Reading the interface of a minibinder against a bacterial SRPBCC protein

The target is a bacterial protein of the SRPBCC family, and the sequence used here may be a single domain of it. The binding site runs along a helix that is hydrophobic at one end and positively charged at the other, and extends onto neighboring strands and loops.

Target sequence: MAGITVGTTIDATPEQVWDVVGVVADHVDWMHDAVAIRFTSATTSGVGTTFDCDTKVGPFRLTDQMEITRWEDARVMGVRHVGMVTGVGEFTLVPTPPGRTEFIWRETLHFPWWMGGPIGATVGGVFLRLIWKRNLRGLKRIVEARSR

The binder has 67 residues and meets this site with two helices.

Starting sequence: NKEDEEFVRDNKVGIAAAKALIRLIEALKASGDDSPRNRAAIDFITKTVIAGIEILGNSIDEELARQ

The predicted pose of the binder on its target:
């Protein structure tokens, strides 16, 4: 089990951040490890939405299966990982006036035993943190460019 | 600023982790253990090192482009 939290300050309001983050199909535009997103539910937003995300990290490839479990406009998006990788993820938007948002991304993931067990989870967490921080820099860049 | 300090720290930790994994690979190869478990461990750790080096390189390249 790996609990990882990363965050960044974005020079935009929570509503402006949400205009990007709230479009799940567009997560591939800032999540560098996300190759493709395919919705498996009729909906594309809100609680109960399900989707597959094809994920690539170096030579590793897997399809991450997710269900949205929380959806609070401009505040929180929560997911549950339900496939080979299980766990929970959450984006939290905290207003930081004036006109700023602290974007917080937390993931608690459980990987199959054949993916390195406890040692693999610990070292993988170090690299996942770097990947997700890079993803947040991408998100920050997109949001701030739109808000100018 | 805080994000610049975190960037440097995270990359230093990442480099240290990659070096430790390489030493582990060397030890596992030198052990003489030919079991499927040992081969799978070496394969997984090798892929993790490859991924880690790519991640570190991308992080540095992106920071240089930002400046």
């Amino acid at each position: 089990m790996a609990g990882i939290t990363v965050g960044t300050t974005i020079d935009a309001t929570p509503e402006q951040v949400w205009d990007v983050v709230g479009v799940v199909a567009d997560h591939v535009d800032w999540m560098h490890d996300a190759v493709a997103i395919r919705f498996t539910s009729a909906t594309t937003s809100g609680v109960g939405t399900t989707f597959d995300c094809d994920t690539k990290v170096g030579p590793f490839r897997l399809t991450d299966q997710m269900e949205i479990t929380r959806w609070e406009d401009a505040r929180v998006m929560g997911v549950r990982h339900v496939g080979m990788v299980t766990g929970v993820g959450e984006f939290t938007l905290v207003p930081t006036p004036p006109g700023r948002t602290e974007f917080i991304w937390r993931e608690t993931l459980h990987f199959p035993w054949w993916m390195g067990g406890p040692i693999g989870a610990t070292v993988g967490g170090v690299f996942l943190r770097l990947i997700w921080k890079r993803n947040l820099r991408g998100l920050k860049r997109i949001v701030e460019a739109r808000s100018r | 600023n805080k994000e610049d300090e975190e960037f440097v720290r995270d990359n230093k930790v990442g480099i240290a982790a990659a070096k430790a994994l390489i030493r582990l690979i060397e030890a596992l190869k030198a052990s003489g253990d030919d079991s499927p478990r040992n081969r799978a461990a070496i394969d997984f750790i090798t892929k993790t090192v490859i991924a880690g080096i790519e991640i570190l390189g991308n992080s540095i390249d992106e920071e240089l482009a930002r400046q």

Nothing here is measured: the structures are predictions, and every statement about binding is inferred from them. Each trial mutates the template, meaning the best design so far, and is compared with it.

Binder A51, in the second helix, sits against target V57 and F60. What does A51->I do? The variant ranks far lower, and the template stays. The binder can no longer be placed on the target with confidence, so there are no new contacts to read. A likely explanation is that alanine fills a tight space that cannot take a larger, branched side chain.

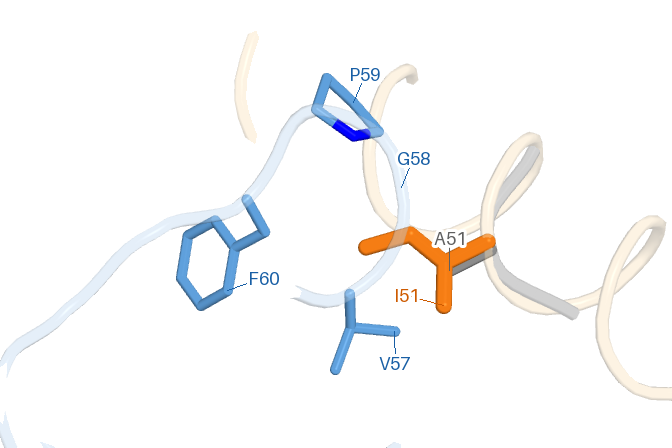
A51->I beside target V57, G58, P59 and F60, with the old side chain in gray, the new one in orange and target residues in blue. Each close-up shows one of several predicted models, with close polar atoms joined by dashes; the text follows the consensus of the predictions, so the two can differ.

What about K47->T, which shortens a binder lysine lying over target P59 and F60? The mutation is predicted to be neutral and is not kept. Threonine reaches both residues, although a few contacts elsewhere drop away, including the hydrogen bond from binder E54 to the backbone of target G58. The lysine's length and charge seem dispensable.

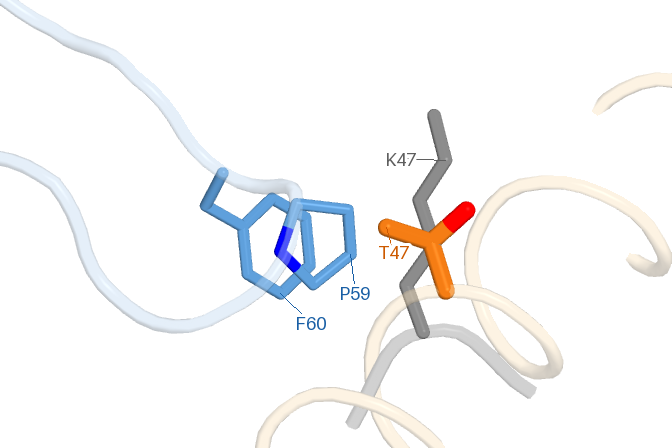
K47->T with target P59 and F60.

In the first helix, binder A17 faces target V123, V126 and F127. How does A17->T fare? This design is expected to be a stronger binder and becomes the template. T17 rests on target V123 and F127 but no longer on V126. Elsewhere, binder R9 is no longer close to the like-charged target K133, while binder E62 loses its salt bridge to target R137. A snugger fit or less repulsion may help, but the contacts give no clear explanation.

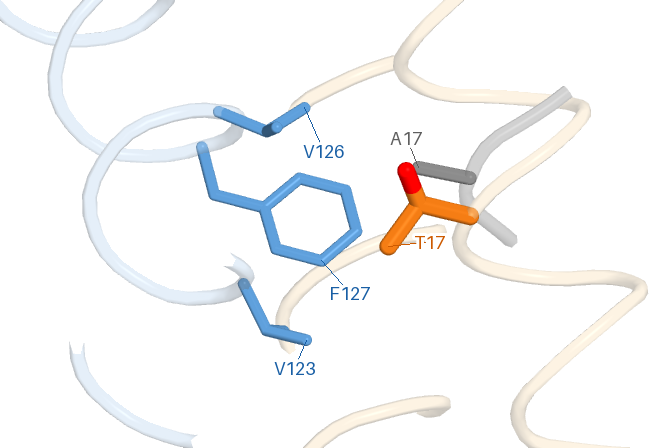
A17->T with target V123, V126 and F127.

Binder I50 leans on target P59, and binder E54 hydrogen-bonds to the backbone of target G58. What follows from I50->Y together with E54->L? The pair ranks about level with the template and is set aside. Y50 still meets the proline, while L54 cannot make the hydrogen bond and only grazes G58. Either that bond matters little or the tyrosine makes up for it.

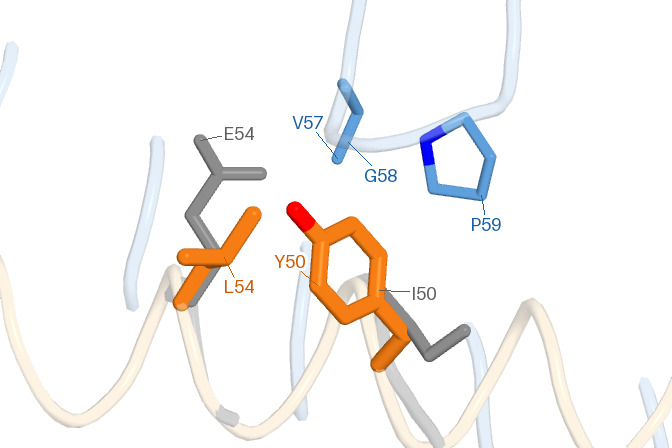
I50->Y and E54->L with target V57, G58 and P59.

Binder T17 touches target V123 and F127. What happens when T17->V replaces its hydroxyl with a methyl group? The ranking hardly moves, so threonine stays. Valine keeps both contacts and adds target V126. Since the two side chains have nearly the same shape, their advantage over alanine probably comes from modest, branched bulk and not from the hydroxyl.

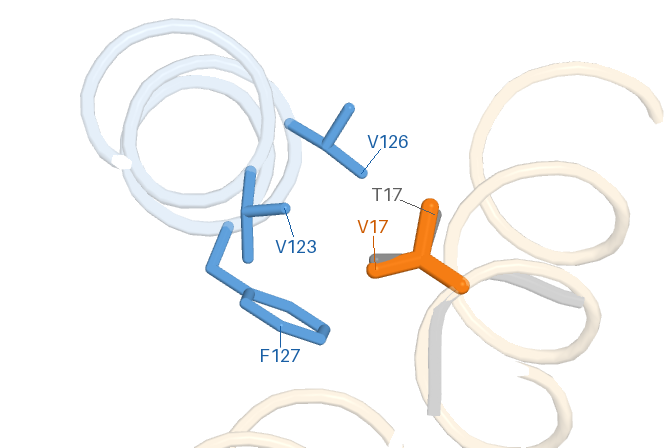
T17->V with target V123, V126 and F127.

Near the start of the binder, E3 only brushes target G7 and T8. Does E3->L make a difference? It is predicted to be deleterious and is dropped. Leucine finds no lasting contact with the target, although binder E62 regains its salt bridge to target R137. The contacts do not account well for the result; an acidic residue may simply suit this spot at the edge of a positively charged site.

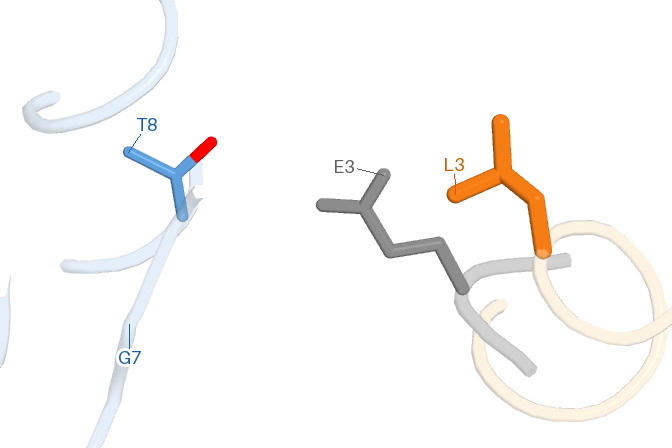
E3->L with target G7 and T8.

How does I50->L, a swap between isomers, play out where the binder meets target P59? Predicted binding is about the same, and the template is unchanged. Leucine only skims the proline. With isoleucine, tyrosine and leucine all appearing in similarly ranked designs, this contact looks peripheral.

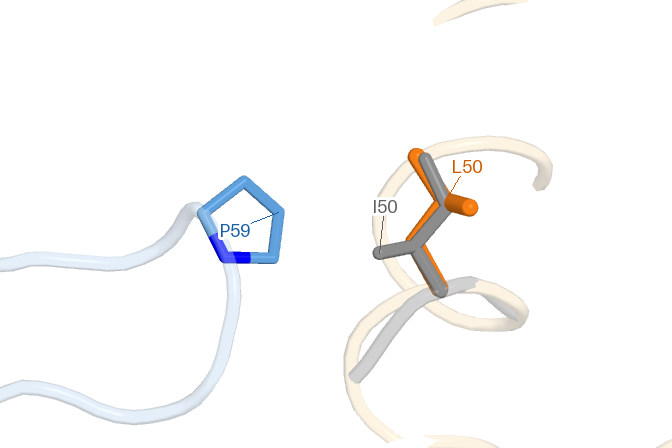
I50->L with target P59.

Binder V13 rests on target V126, and binder T48 on target F60. What comes of enlarging both with V13->M and T48->F? Together they are predicted to be neutral, and neither is carried forward. Each keeps its partner, and F48 also reaches target V123. There appears to be room here, but filling it this way brings no net benefit.

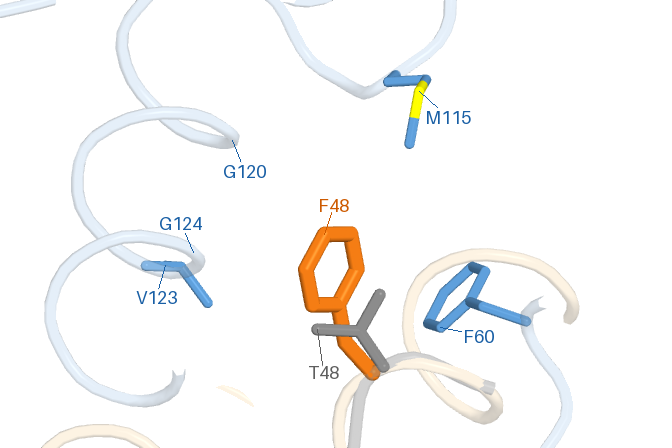
T48->F with target F60, M115, G120, V123 and G124.

Binder E6 forms a salt bridge with target K133, while binder F44 lies against target F60 and M115. Where does a design with E6->D and F44->Y land? It ranks alongside the template, which stays. The shorter D6 loses the salt bridge, and Y44 holds the same contacts as phenylalanine. This suggests that either ring serves and that the bridge is not essential, though the mutations are not tested separately.

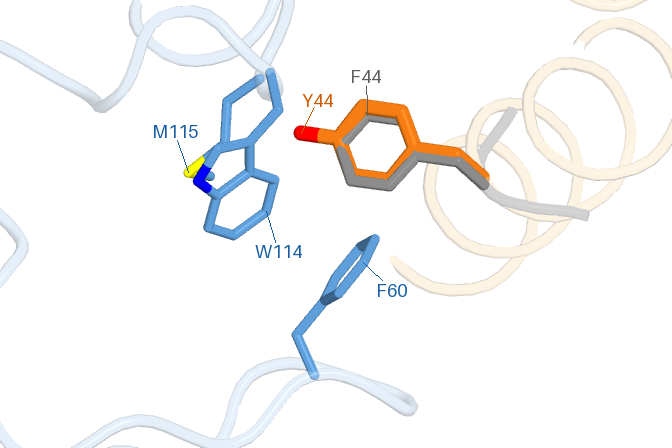
F44->Y with target F60, W114 and M115.

Binder F7 is just within reach of target R137, as binder A18 is of target F127. What is the effect of F7->Y with A18->I? The design ranks higher, and both mutations enter the template. Y7 lies along target K133 and R137, and I18 settles against F127. Binder E3 now contacts target T8 and binder D4 pairs with target R137, while binder E62 gives up its salt bridge to target R134. Turning glancing contacts into real packing plausibly explains the gain, but the credit cannot be assigned to either mutation alone.

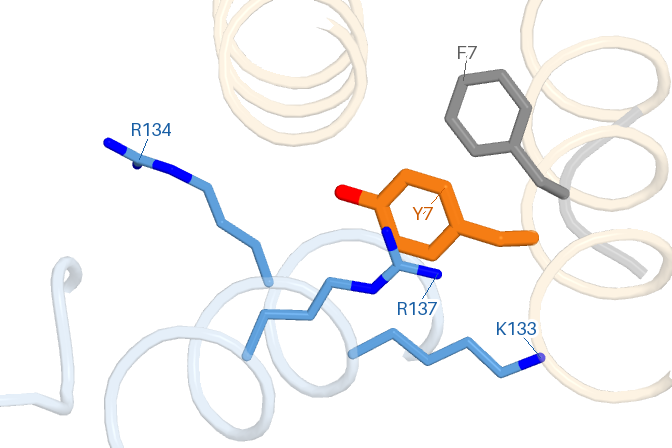
F7->Y with target K133, R134 and R137.

Binder N58 sits against target R134. What if N58->D places a negative charge there? The result is expected to be a weaker binder, so asparagine remains. D58 keeps the contact and adds a salt bridge to R134, which leaves the drop unexplained by the contacts. One possibility is that stripping water from a partly buried carboxylate costs more than the ion pair returns.

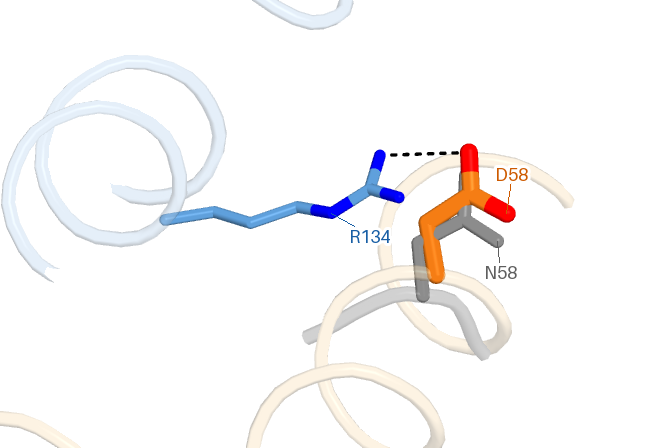
N58->D with target R134.

Binder N11 lightly touches target L130, and binder E63 makes a salt bridge with target R137. How do the hydrophobic replacements N11->M and E63->L turn out? They are predicted to be beneficial as a pair, giving a new template. M11 still only grazes L130, and L63 scarcely reaches R137. Around them, binder Y7 and D10 gain packing against target L130 and the backbone of binder E3 hydrogen-bonds to target R137, while binder E6 loses its bridge to target K133. The benefit may be indirect, arising from how the first helix is seated.

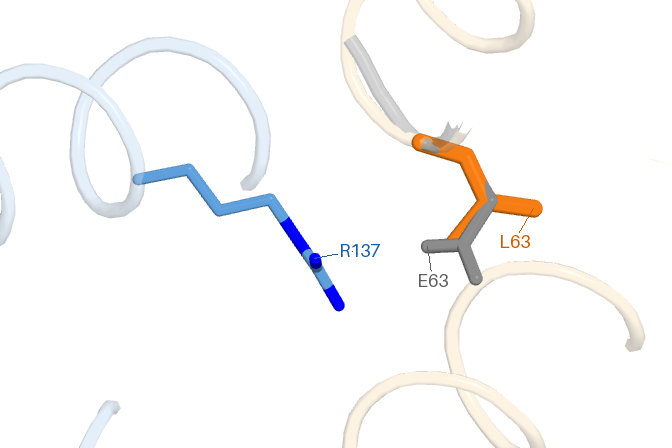
E63->L with target R137.

Binder A51 contacts target V57 and F60, and its neighbor G52 lies at the fringe of target F127. What do A51->Y and G52->L do together? The variant ranks lower and is discarded. Y51 touches target V57 and G58 and hydrogen-bonds to the G58 backbone, and L52 meets F127. However, position 51 loses F60, binder K47 loses target P59 and F60, and binder F44 loses target M115. The added bulk probably levers this part of the helix away, in keeping with the result for A51->I.

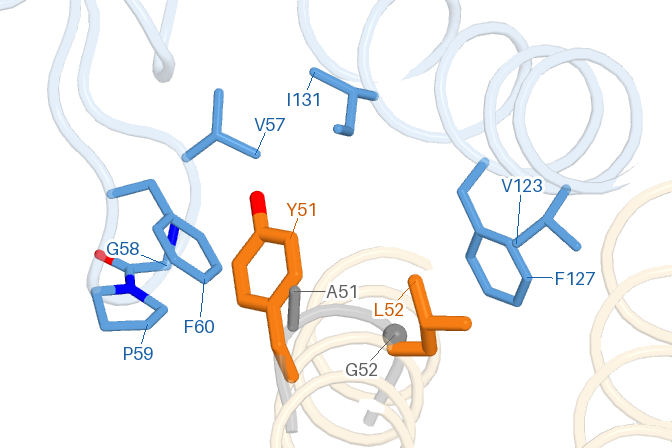
A51->Y and G52->L with target V57, G58, P59, F60, V123, F127 and I131.

Does K47->R, which keeps the charge of the binder lysine over target P59 and F60, shift the ranking? Not appreciably, and lysine stays. Arginine covers the same two residues, as threonine does. The position seems to need only some side-chain surface to lay against them.

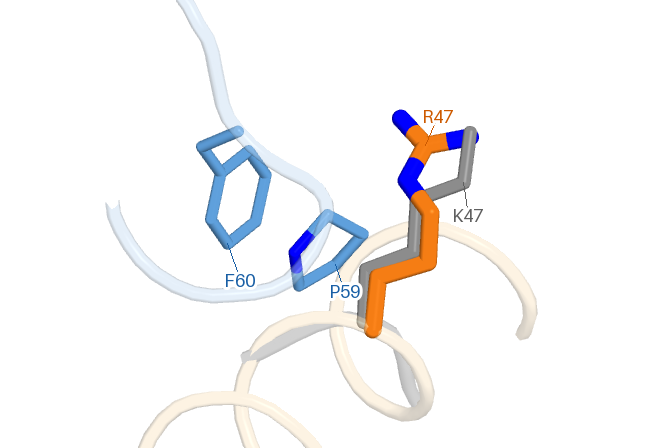
K47->R with target P59 and F60.

Binder L21 touches target V123, and binder I55 nestles among target V57, F127, L130 and I131. What is the result of L21->R with I55->F? This design is expected to be a much weaker binder and is not adopted. R21 still meets V123, but brings a charge to a hydrophobic surface. F55 keeps L130 and I131 and trades V57 and F127 for R134. Some contacts appear elsewhere, yet binder E3 and E54 lose hydrogen bonds and binder N58 leaves target R134. The charge, the ring's different shape or both could be responsible.

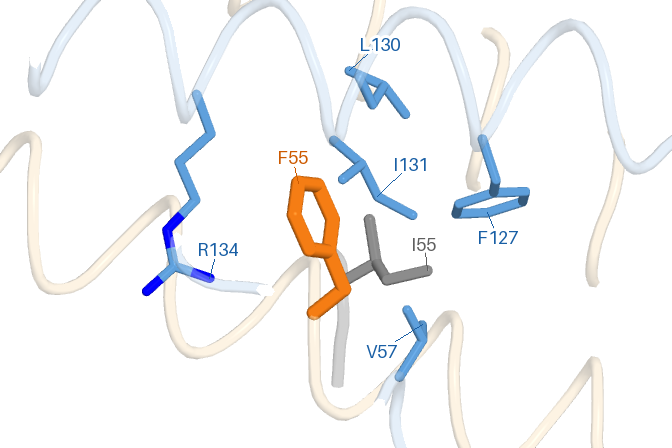
I55->F with target V57, F127, L130, I131 and R134.

Binder E62 lies against target R134 and R137 and forms a salt bridge with R141. What does trimming it with E62->A do? The mutation is predicted to be neutral, and the template stands. Alanine retains only the contact with R134, and binder E3 loses its backbone hydrogen bond to target R137. These polar interactions probably add little on balance, perhaps because water competes for them.

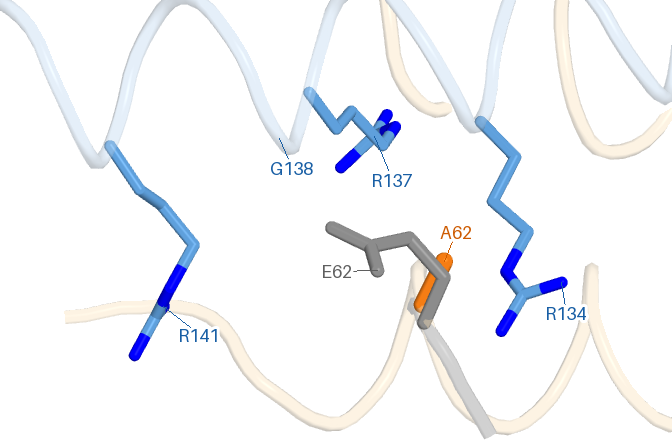
E62->A with target R134, R137, G138 and R141.

The best design overall is the template carrying F7->Y, N11->M, A17->T, A18->I and E63->L. It ranks far higher than the start, and its interface is predicted with confidence.

Final sequence: NKEDEEYVRDMKVGIATIKALIRLIEALKASGDDSPRNRAAIDFITKTVIAGIEILGNSIDELLARQ

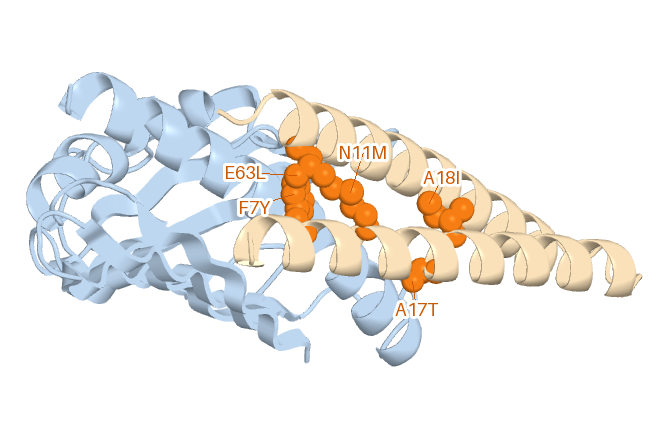
The whole final complex, with the target in pale blue, the binder in pale orange and the side chains that differ from the start as orange spheres.

The predictions favor a binder that fits closely over the hydrophobic surface formed by target V57, F60, V123, V126, F127, L130 and I131. On the binder's second helix, that means a small residue at 51 and an aliphatic one such as isoleucine at 55, with an aromatic ring at 44 alongside. On the first helix, they favor threonine or valine at 17, leucine at 21, and isoleucine at 18 combined with tyrosine at 7. Methionine at 11 and leucine at 63 are favored as a pair, despite little direct contact. Binder positions 13, 47, 48, 50 and 54 accept the alternatives tried.

Toward the target's charged end, binder D4, D10 and E62 supply salt bridges, but an ion pair is no guarantee of a better prediction: glutamate at 62 is dispensable, and neutral asparagine is preferred to aspartate at 58. Glutamate is preferred to leucine at binder position 3. Above all, the predictions argue against added bulk at binder position 51, and against combining a charge at 21 with an aromatic ring at 55.